# Fitting a nanobody to a bacterial acylphosphatase

Acylphosphatase is a small enzyme that hydrolyzes acyl phosphates, and the target here is a bacterial version. The site runs across the face of a helix and the exposed edge of the neighboring beta strand, with a partly hydrophobic groove between them.

Target sequence: MAVKSYKAVIKGIVQGVNFRNFTKLEADRIGIKGYVRNTADGHVEAFLEGEEDLIREIVSIVHTGPLHSTVNEVKLYEQKNLSNFKDFKVIR

The binder is a nanobody of 116 residues, starting from this sequence: QLQLVESGGGLVQAGGSLRLSCTASGSTFAMGWFRQGPGKEREFVAVIIVESGRTYYVDSVKGRFTISRDNAKNTLYLQMNSLKSEDTAVYYCAAVKSFVNGKLYWGKGTRVTVSS

The predicted pose of the binder on its target:
């Protein structure tokens, strides 16, 4: 399977509900590299790099969200080039 | 726009079984079940990724509930066995239409009441 890179914009009640740590835990379990951060407009942004089947898996799981969250939409933007992330990080 | 129609809810005694169904009006990337009990937040129950058939469950239902899908009928099922009073809730079908544009769509819910 081809390695792909996606930006995910996650909208809903997703900040202040441990969403970034939830995403890191699932990314580490599945083997996805990248990072996750809160955005100033109230969303969560994740960069997801890995085998496409594994990205489909984490994207599905992200819709479930942690306790106290509500995910309304996860929009993906396929990236032209790989960033070659070495791990998955929570950042600001 | 994706429409989701649930059925199969009802009153059942503790220890009993129910099977919920949800029919989608079009293709989906993933489908799942959430539930909302009296005075509680809506919580995730189970999800199936349509193409791969992979499934995920909340811990409290593992071993008792089975999510499945009939691809030909665009129909999602939740087989609920060994029901407990804590499973009493309105059960909502939820779906994501596409991988890239992943808006969550919701059914209107079907009520399950588990009596002791």
């Amino acid at each position: 399977m081809a390695v792909k890179s996606y930006k995910a914009v996650i909208k809903g009640i997703v900040q202040g509900v441990n969403f970034r740590n939830f995403t890191k835990l699932e990314a580490d379990r599945i083997g996805i590299k990248g990072y996750v951060r809160n955005t100033a407009d109230g969303h969560v942004e994740a960069f997801l790099e890995g085998e496409e089947d594994l990205i489909r898996e984490i994207v599905s799981i992200v819709h479930t969200g942690p306790l106290h969250s509500t995910v309304n939409e996860v929009k993906l933007y396929e990236q032209k080039n790989l960033s070659n992330f070495k791990d998955f990080k929570v950042i600001r | 726009q994706l429409q989701l129609v649930e059925s199969g809810g009802g009153l059942v005694q503790a220890g009993g079984s129910l099977r919920l169904s949800c029919t989608a009006s079009g293709s989906t990337f993933a489908m799942g079940w959430f539930r909302q009990g009296p005075g509680k937040e809506r919580e995730f129950v189970a999800v199936i990724i349509v193409e791969s058939g992979r499934t995920y469950y909340v811990d409290s239902v593992k071993g008792r509930f089975t999510i499945s899908r009939d691809n030909a009928k665009n129909t999602l099922y939740l087989q609920m066995n060994s029901l407990k009073s804590e499973d009493t809730a309105v059960y909502y079908c939820a779906a994501v239409k596409s991988f890239v544009n992943g808006k969550l769509y919701w059914g209107k819910g079907t009520r399950v009441t588990v009596s002791s």

All structures and binding effects here are computed rather than measured, so they may be mistaken. Numbering is sequential along each chain and follows no antibody scheme.

In the starting model, the binder's CDR3 loop lies along the strand edge. Its Val100, Gly102 and Leu104 form backbone hydrogen bonds with target Leu76, Val74 and Asn72, while its Phe99 reaches into the groove. Binder Ile49, Arg54 and Tyr56, in and around CDR2, meet the helix at target Glu57. Each variant is made from the current lead, meaning the best design so far.

## CDR3 along the strand edge

The first variant combines binder Gly102 to Tyr with Lys103 to Thr, and the predicted outcome is a large loss of binding. Gly102 uses its backbone to hydrogen bond with target His63 and Val74, while Lys103 only grazes target Asn72 and Glu73. The mutant has no reliable bound model. A tyrosine ring may not fit where glycine sits, but this pair alone cannot show which mutation is responsible.

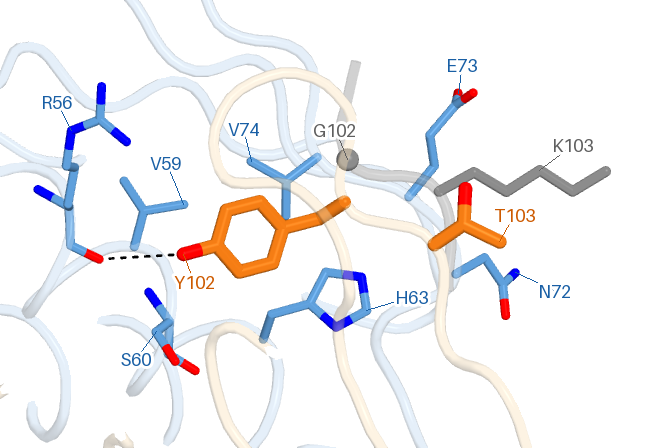
Binder Gly102 to Tyr and Lys103 to Thr near target His63, Asn72, Glu73 and Val74, with old side chains in gray, new ones in orange and target residues in blue. Throughout, dashed lines are the polar contacts of just the one model drawn; the description keeps to bonds found in a majority of the models.

Binder Asn101 to Arg sharply lowers predicted binding. The asparagine lightly brushes target Val74 and Lys75, and with arginine the binder cannot be placed with confidence. One plausible cause is a long, positive side chain arriving beside the positive Lys75.

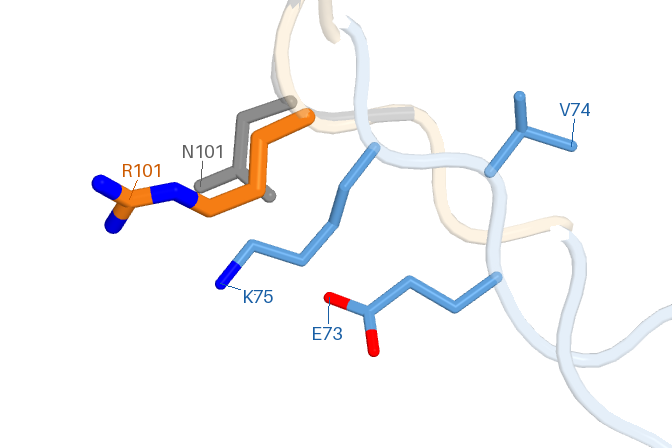
Binder Asn101 to Arg beside target Glu73, Val74 and Lys75.

With Val100 to Glu, the binder is expected to bind the target much less readily. Valine both pairs with the backbone of target Leu76 and rests against that residue, whereas the glutamate variant yields no trustworthy complex. A charged group is probably a poor partner for leucine, and glutamate is also less inclined than valine to form a strand.

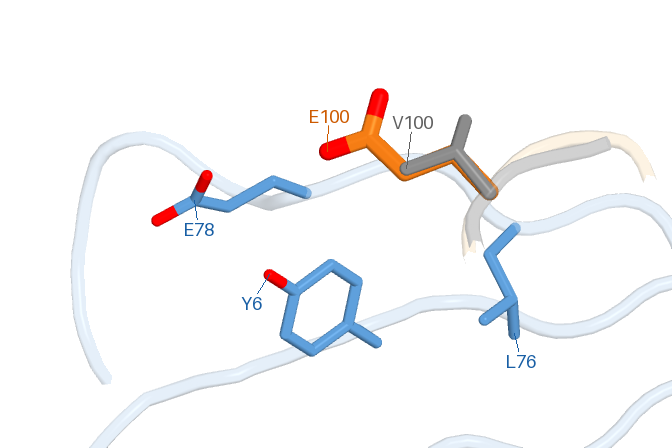
Binder Val100 to Glu beside target Tyr6, Leu76 and Glu78.

If the binder is given Val100 to Phe, it will likely bind the target worse. The ring keeps valine's contacts with target Leu76 and also reaches target Tyr6, though elsewhere binder Tyr56 stops packing against target Glu57. The local contacts do not explain the loss, but the extra bulk may shift how the binder sits.

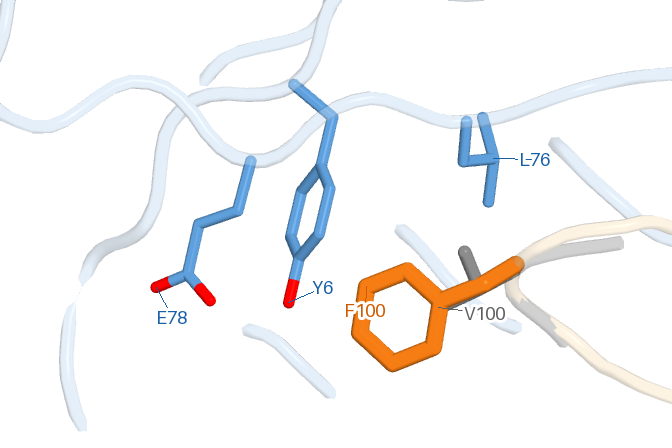
Binder Val100 to Phe with target Tyr6, Leu76 and Glu78.

## The helix face and the flanks of CDR3

Applied to the current lead, still the starting design, Arg54 to Lys and Leu104 to Arg together favor binding in the model. Lys54 keeps the salt bridge to target Glu57 and now packs against it too. Arg104 preserves leucine's contact with target His63 and backbone pairing with target Asn72, and adds a hydrogen bond to the His63 backbone. Binder Gly102, meanwhile, loses its bond to His63. Arginine's long stem and polar tip seem suited to this spot, though the gain belongs to the pair. Both mutations carry forward.

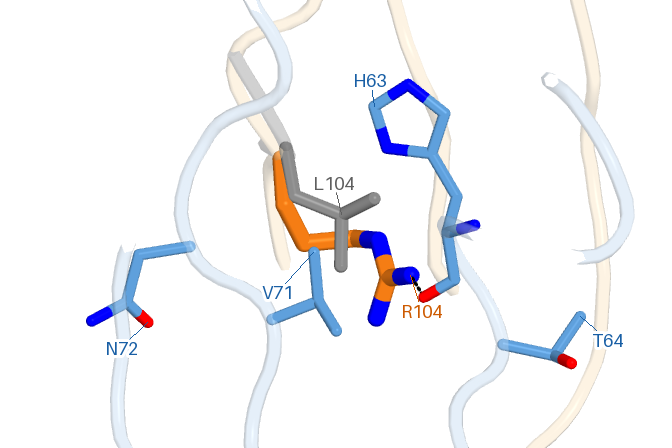
Binder Leu104 to Arg among target His63, Thr64, Val71 and Asn72.

The computed outcome of binder Ser98 to Asp is an improvement, and it joins the current lead. Neither residue makes a lasting contact with the target, and the neighboring binder Phe99 loses its touch on target Ile55, so the contacts do not account for the gain. An effect on the loop's shape or charge is possible.

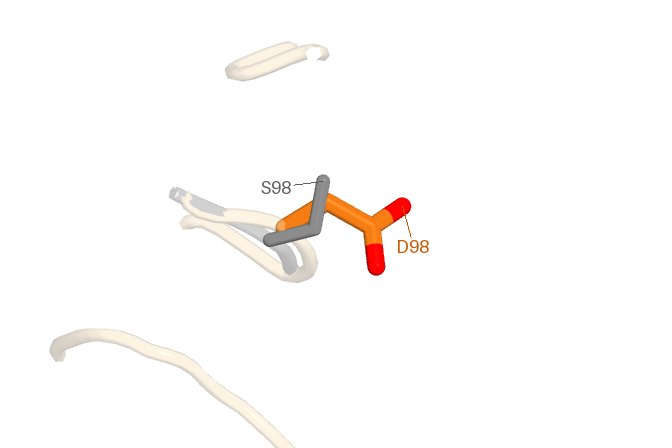
Binder Ser98 to Asp, with no target residue close enough to draw.

## The tip of CDR3 and the groove

Here binder Val100 to Trp greatly lowers modelled binding. Valine holds its backbone bond to target Leu76 in the current lead, but tryptophan leaves no dependable bound structure. Taken with the phenylalanine result, this suggests that larger rings are progressively harder to accommodate at this position.

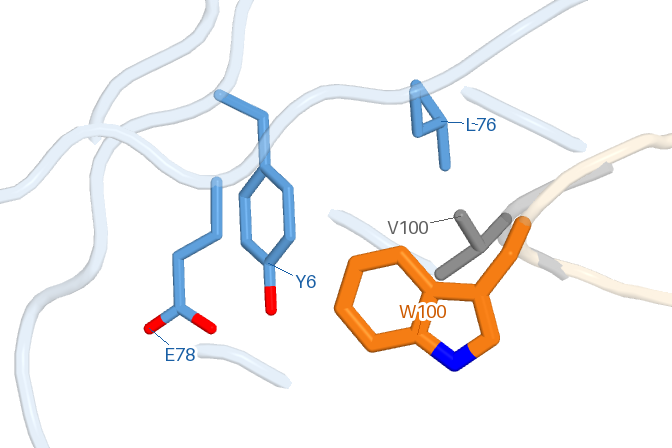
Binder Val100 to Trp near target Tyr6, Leu76 and Glu78.

Carrying Asn101 to Tyr, the binder is predicted to bind less readily. In the current lead, Asn101 now lies against target Lys75 and hydrogen bonds to it. Tyrosine keeps the packing but drops the bond. A small, neutral amide appears to suit this lysine better than either a ring or the arginine tried earlier.

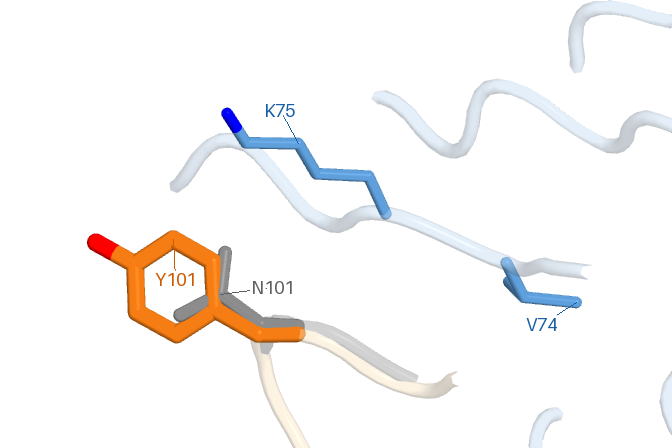
Binder Asn101 to Tyr next to target Val74 and Lys75.

Given Gly102 to Thr and Arg104 to Gln, the binder is expected to bind far worse. Both positions pair with the target strand, at Val74 and Asn72 respectively, and Arg104 also grips target His63. No convincing complex emerges for the double mutant. Threonine may crowd the strand and glutamine may lack arginine's reach, but their effects cannot be separated here.

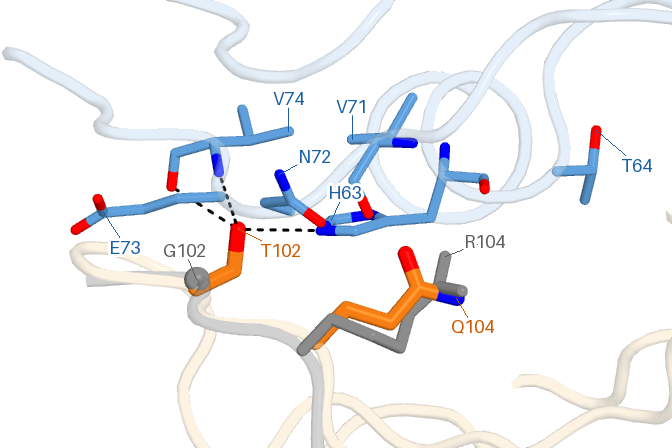
Binder Gly102 to Thr and Arg104 to Gln with target His63, Thr64, Asn72 and Val74.

In the current lead, Phe99 to Leu strongly disfavors predicted binding. The phenyl ring nestles among target Tyr6, Arg56, Val59 and Leu76, bridging helix and sheet. Leucine retains all of these but Tyr6, and binder Phe29 also loses contact with target Val59. Being hydrophobic is apparently not enough, and the groove seems to need the reach and flat face of a ring.

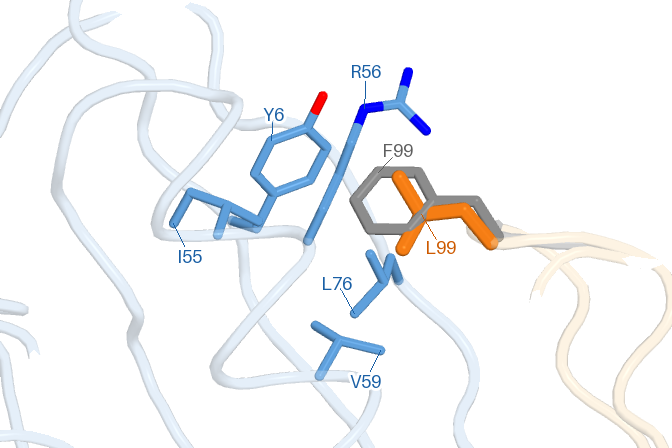
Binder Phe99 to Leu among target Tyr6, Ile55, Arg56, Val59 and Leu76.

For binder Gly102 to Val, the computed result is a large loss. Glycine's backbone bonds to target Val74, while the valine variant has no credible placement on the target. This mutation comes alone, so it points directly at position 102, where the chains probably pass too close to admit a branched side chain.

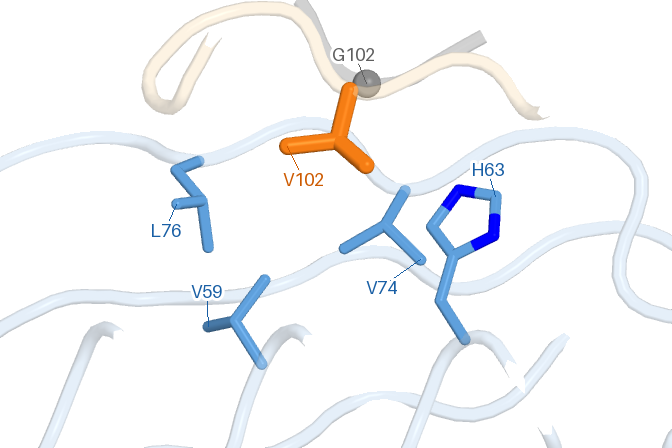
Binder Gly102 to Val near target Val59, His63, Val74 and Leu76.

Binder Phe99 to Trp lowers predicted binding. Tryptophan touches everything phenylalanine does and adds target Glu52 and Ile55, so the contacts alone would not suggest a loss. With leucine seemingly too small and tryptophan perhaps too large, matching the groove's shape appears to matter more than touching extra residues.

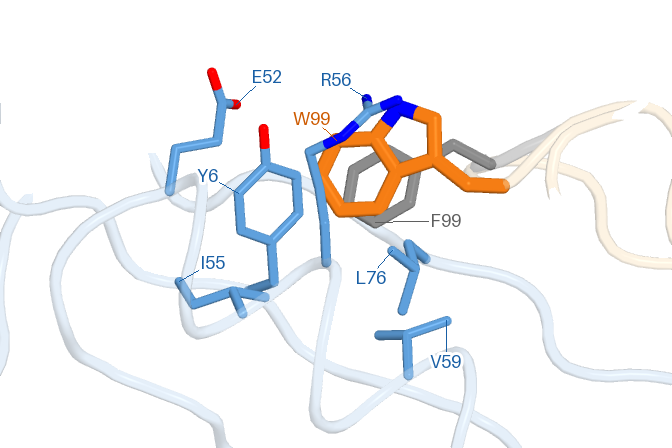
Binder Phe99 to Trp among target Tyr6, Glu52, Ile55, Arg56, Val59 and Leu76.

## CDR2 against the helix

With Lys54 to His, the binder engages the target far less readily in the model. Lysine forms a salt bridge with target Glu57, which histidine scarcely reaches. Histidine is shorter and mostly uncharged at neutral pH, so it probably lacks the length and charge that both lysine and arginine offer this glutamate.

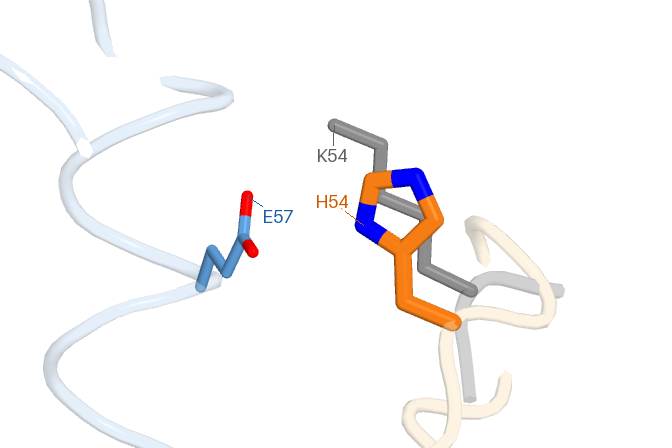
Binder Lys54 to His opposite target Glu57.

If the binder is given Ile49 to Met, it is predicted to bind better. Isoleucine lies against target Glu57 and Ser60, and methionine keeps both while extending to target Arg56. Its flexible, unbranched chain may settle more easily along the carbon stems of these polar residues. Met49 becomes part of the current lead.

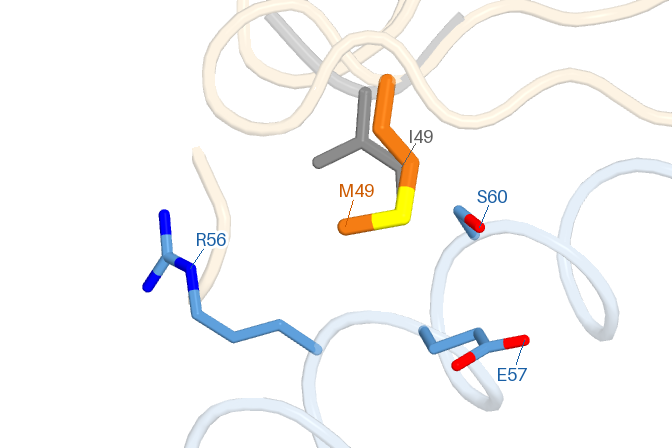
Binder Ile49 to Met against target Arg56, Glu57 and Ser60.

## Across the strand and helix

Applied to this lead, Lys54 to Arg with Val100 to Glu heavily disfavors computed binding. Arg54 maintains the salt bridge to target Glu57 and packs against it. Glu100 keeps valine's backbone bond and packing with target Leu76, but brings its negative charge close to target Glu78. Binder Arg104 also stops packing against target Asn72. Repulsion at position 100 is a reasonable suspect, since Val100 to Glu fares badly on its own, although a contribution from Arg54 cannot be excluded.

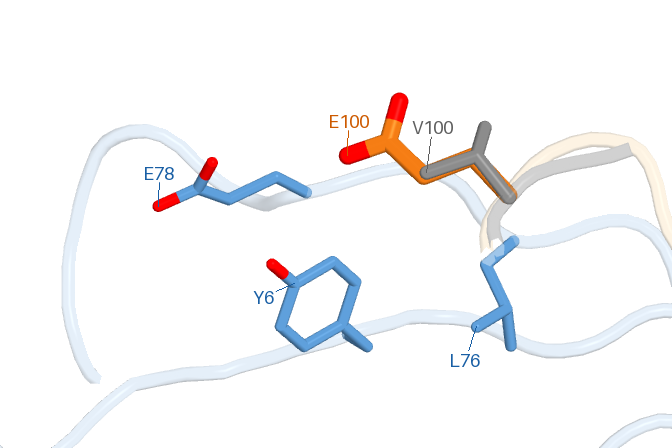
Binder Val100 to Glu alongside target Tyr6, Leu76 and Glu78.

The predicted outcome of binder Gly102 to Tyr, this time alone, is a large loss. The lead pairs Gly102 with the backbone of target Val74, and the mutant gives no reliable bound arrangement. Tyrosine therefore does its damage without any change at Lys103. Every replacement tried for this glycine is consistent with a lack of room.

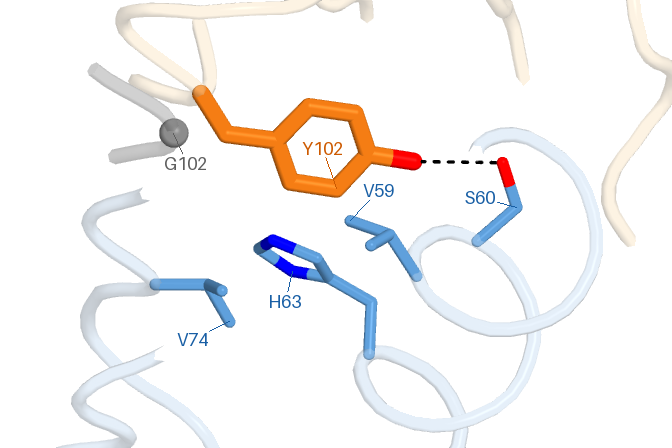
Binder Gly102 to Tyr near target Val59, Ser60, His63 and Val74.

Binder Val47 to Asn, at the foot of CDR2, raises modelled binding and is kept. Both side chains rest against target Thr64 at the end of the helix. A polar amide may be more comfortable than valine beside threonine's hydroxyl, but Asn47 shows no hydrogen bond to the target, so the reason remains uncertain.

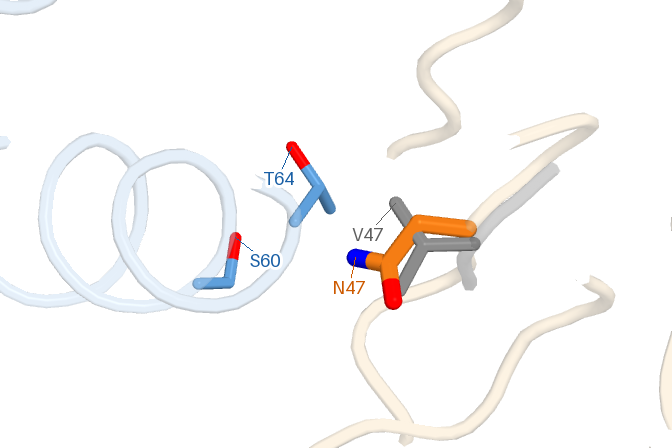
Binder Val47 to Asn beside target Ser60 and Thr64.

## The whole interface

The best design overall carries Val47 to Asn, Ile49 to Met, Arg54 to Lys, Ser98 to Asp and Leu104 to Arg. It is predicted to bind far better than the starting nanobody, and its interface is modelled with confidence.

Final sequence: QLQLVESGGGLVQAGGSLRLSCTASGSTFAMGWFRQGPGKEREFVANIMVESGKTYYVDSVKGRFTISRDNAKNTLYLQMNSLKSEDTAVYYCAAVKDFVNGKRYWGKGTRVTVSS

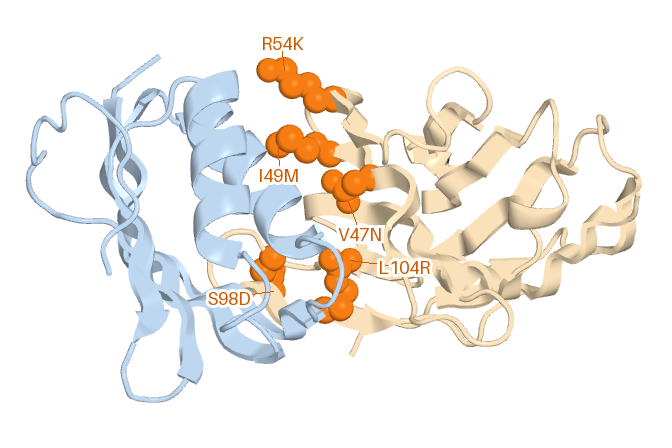
The final complex, with the target in pale blue, the binder in pale orange and side chains that differ from the start as orange spheres.

The predictions favor a binder whose CDR3 pairs backbone to backbone with the target strand from Asn72 to Leu76. In that loop, they prefer a compact valine at 100, a small polar asparagine at 101 facing target Lys75, and glycine at 102. Phenylalanine at 99 suits the groove better than a smaller or larger hydrophobe. Aspartate at 98 helps without a steady contact, and arginine at 104, favored together with lysine at 54, links the strand to target His63.

Along the helix, the models favor a long, positive side chain at binder position 54 for target Glu57, a flexible methionine at 49, and asparagine at 47 beside target Thr64. Binder Phe29, Phe34, Phe44 and Tyr56 add aromatic packing, though no variant tests them. The predictions argue against replacing the binder's Gly102, putting large rings at 100 or 101, giving up the salt bridge at 54, or placing like charges beside target Lys75 and Glu78.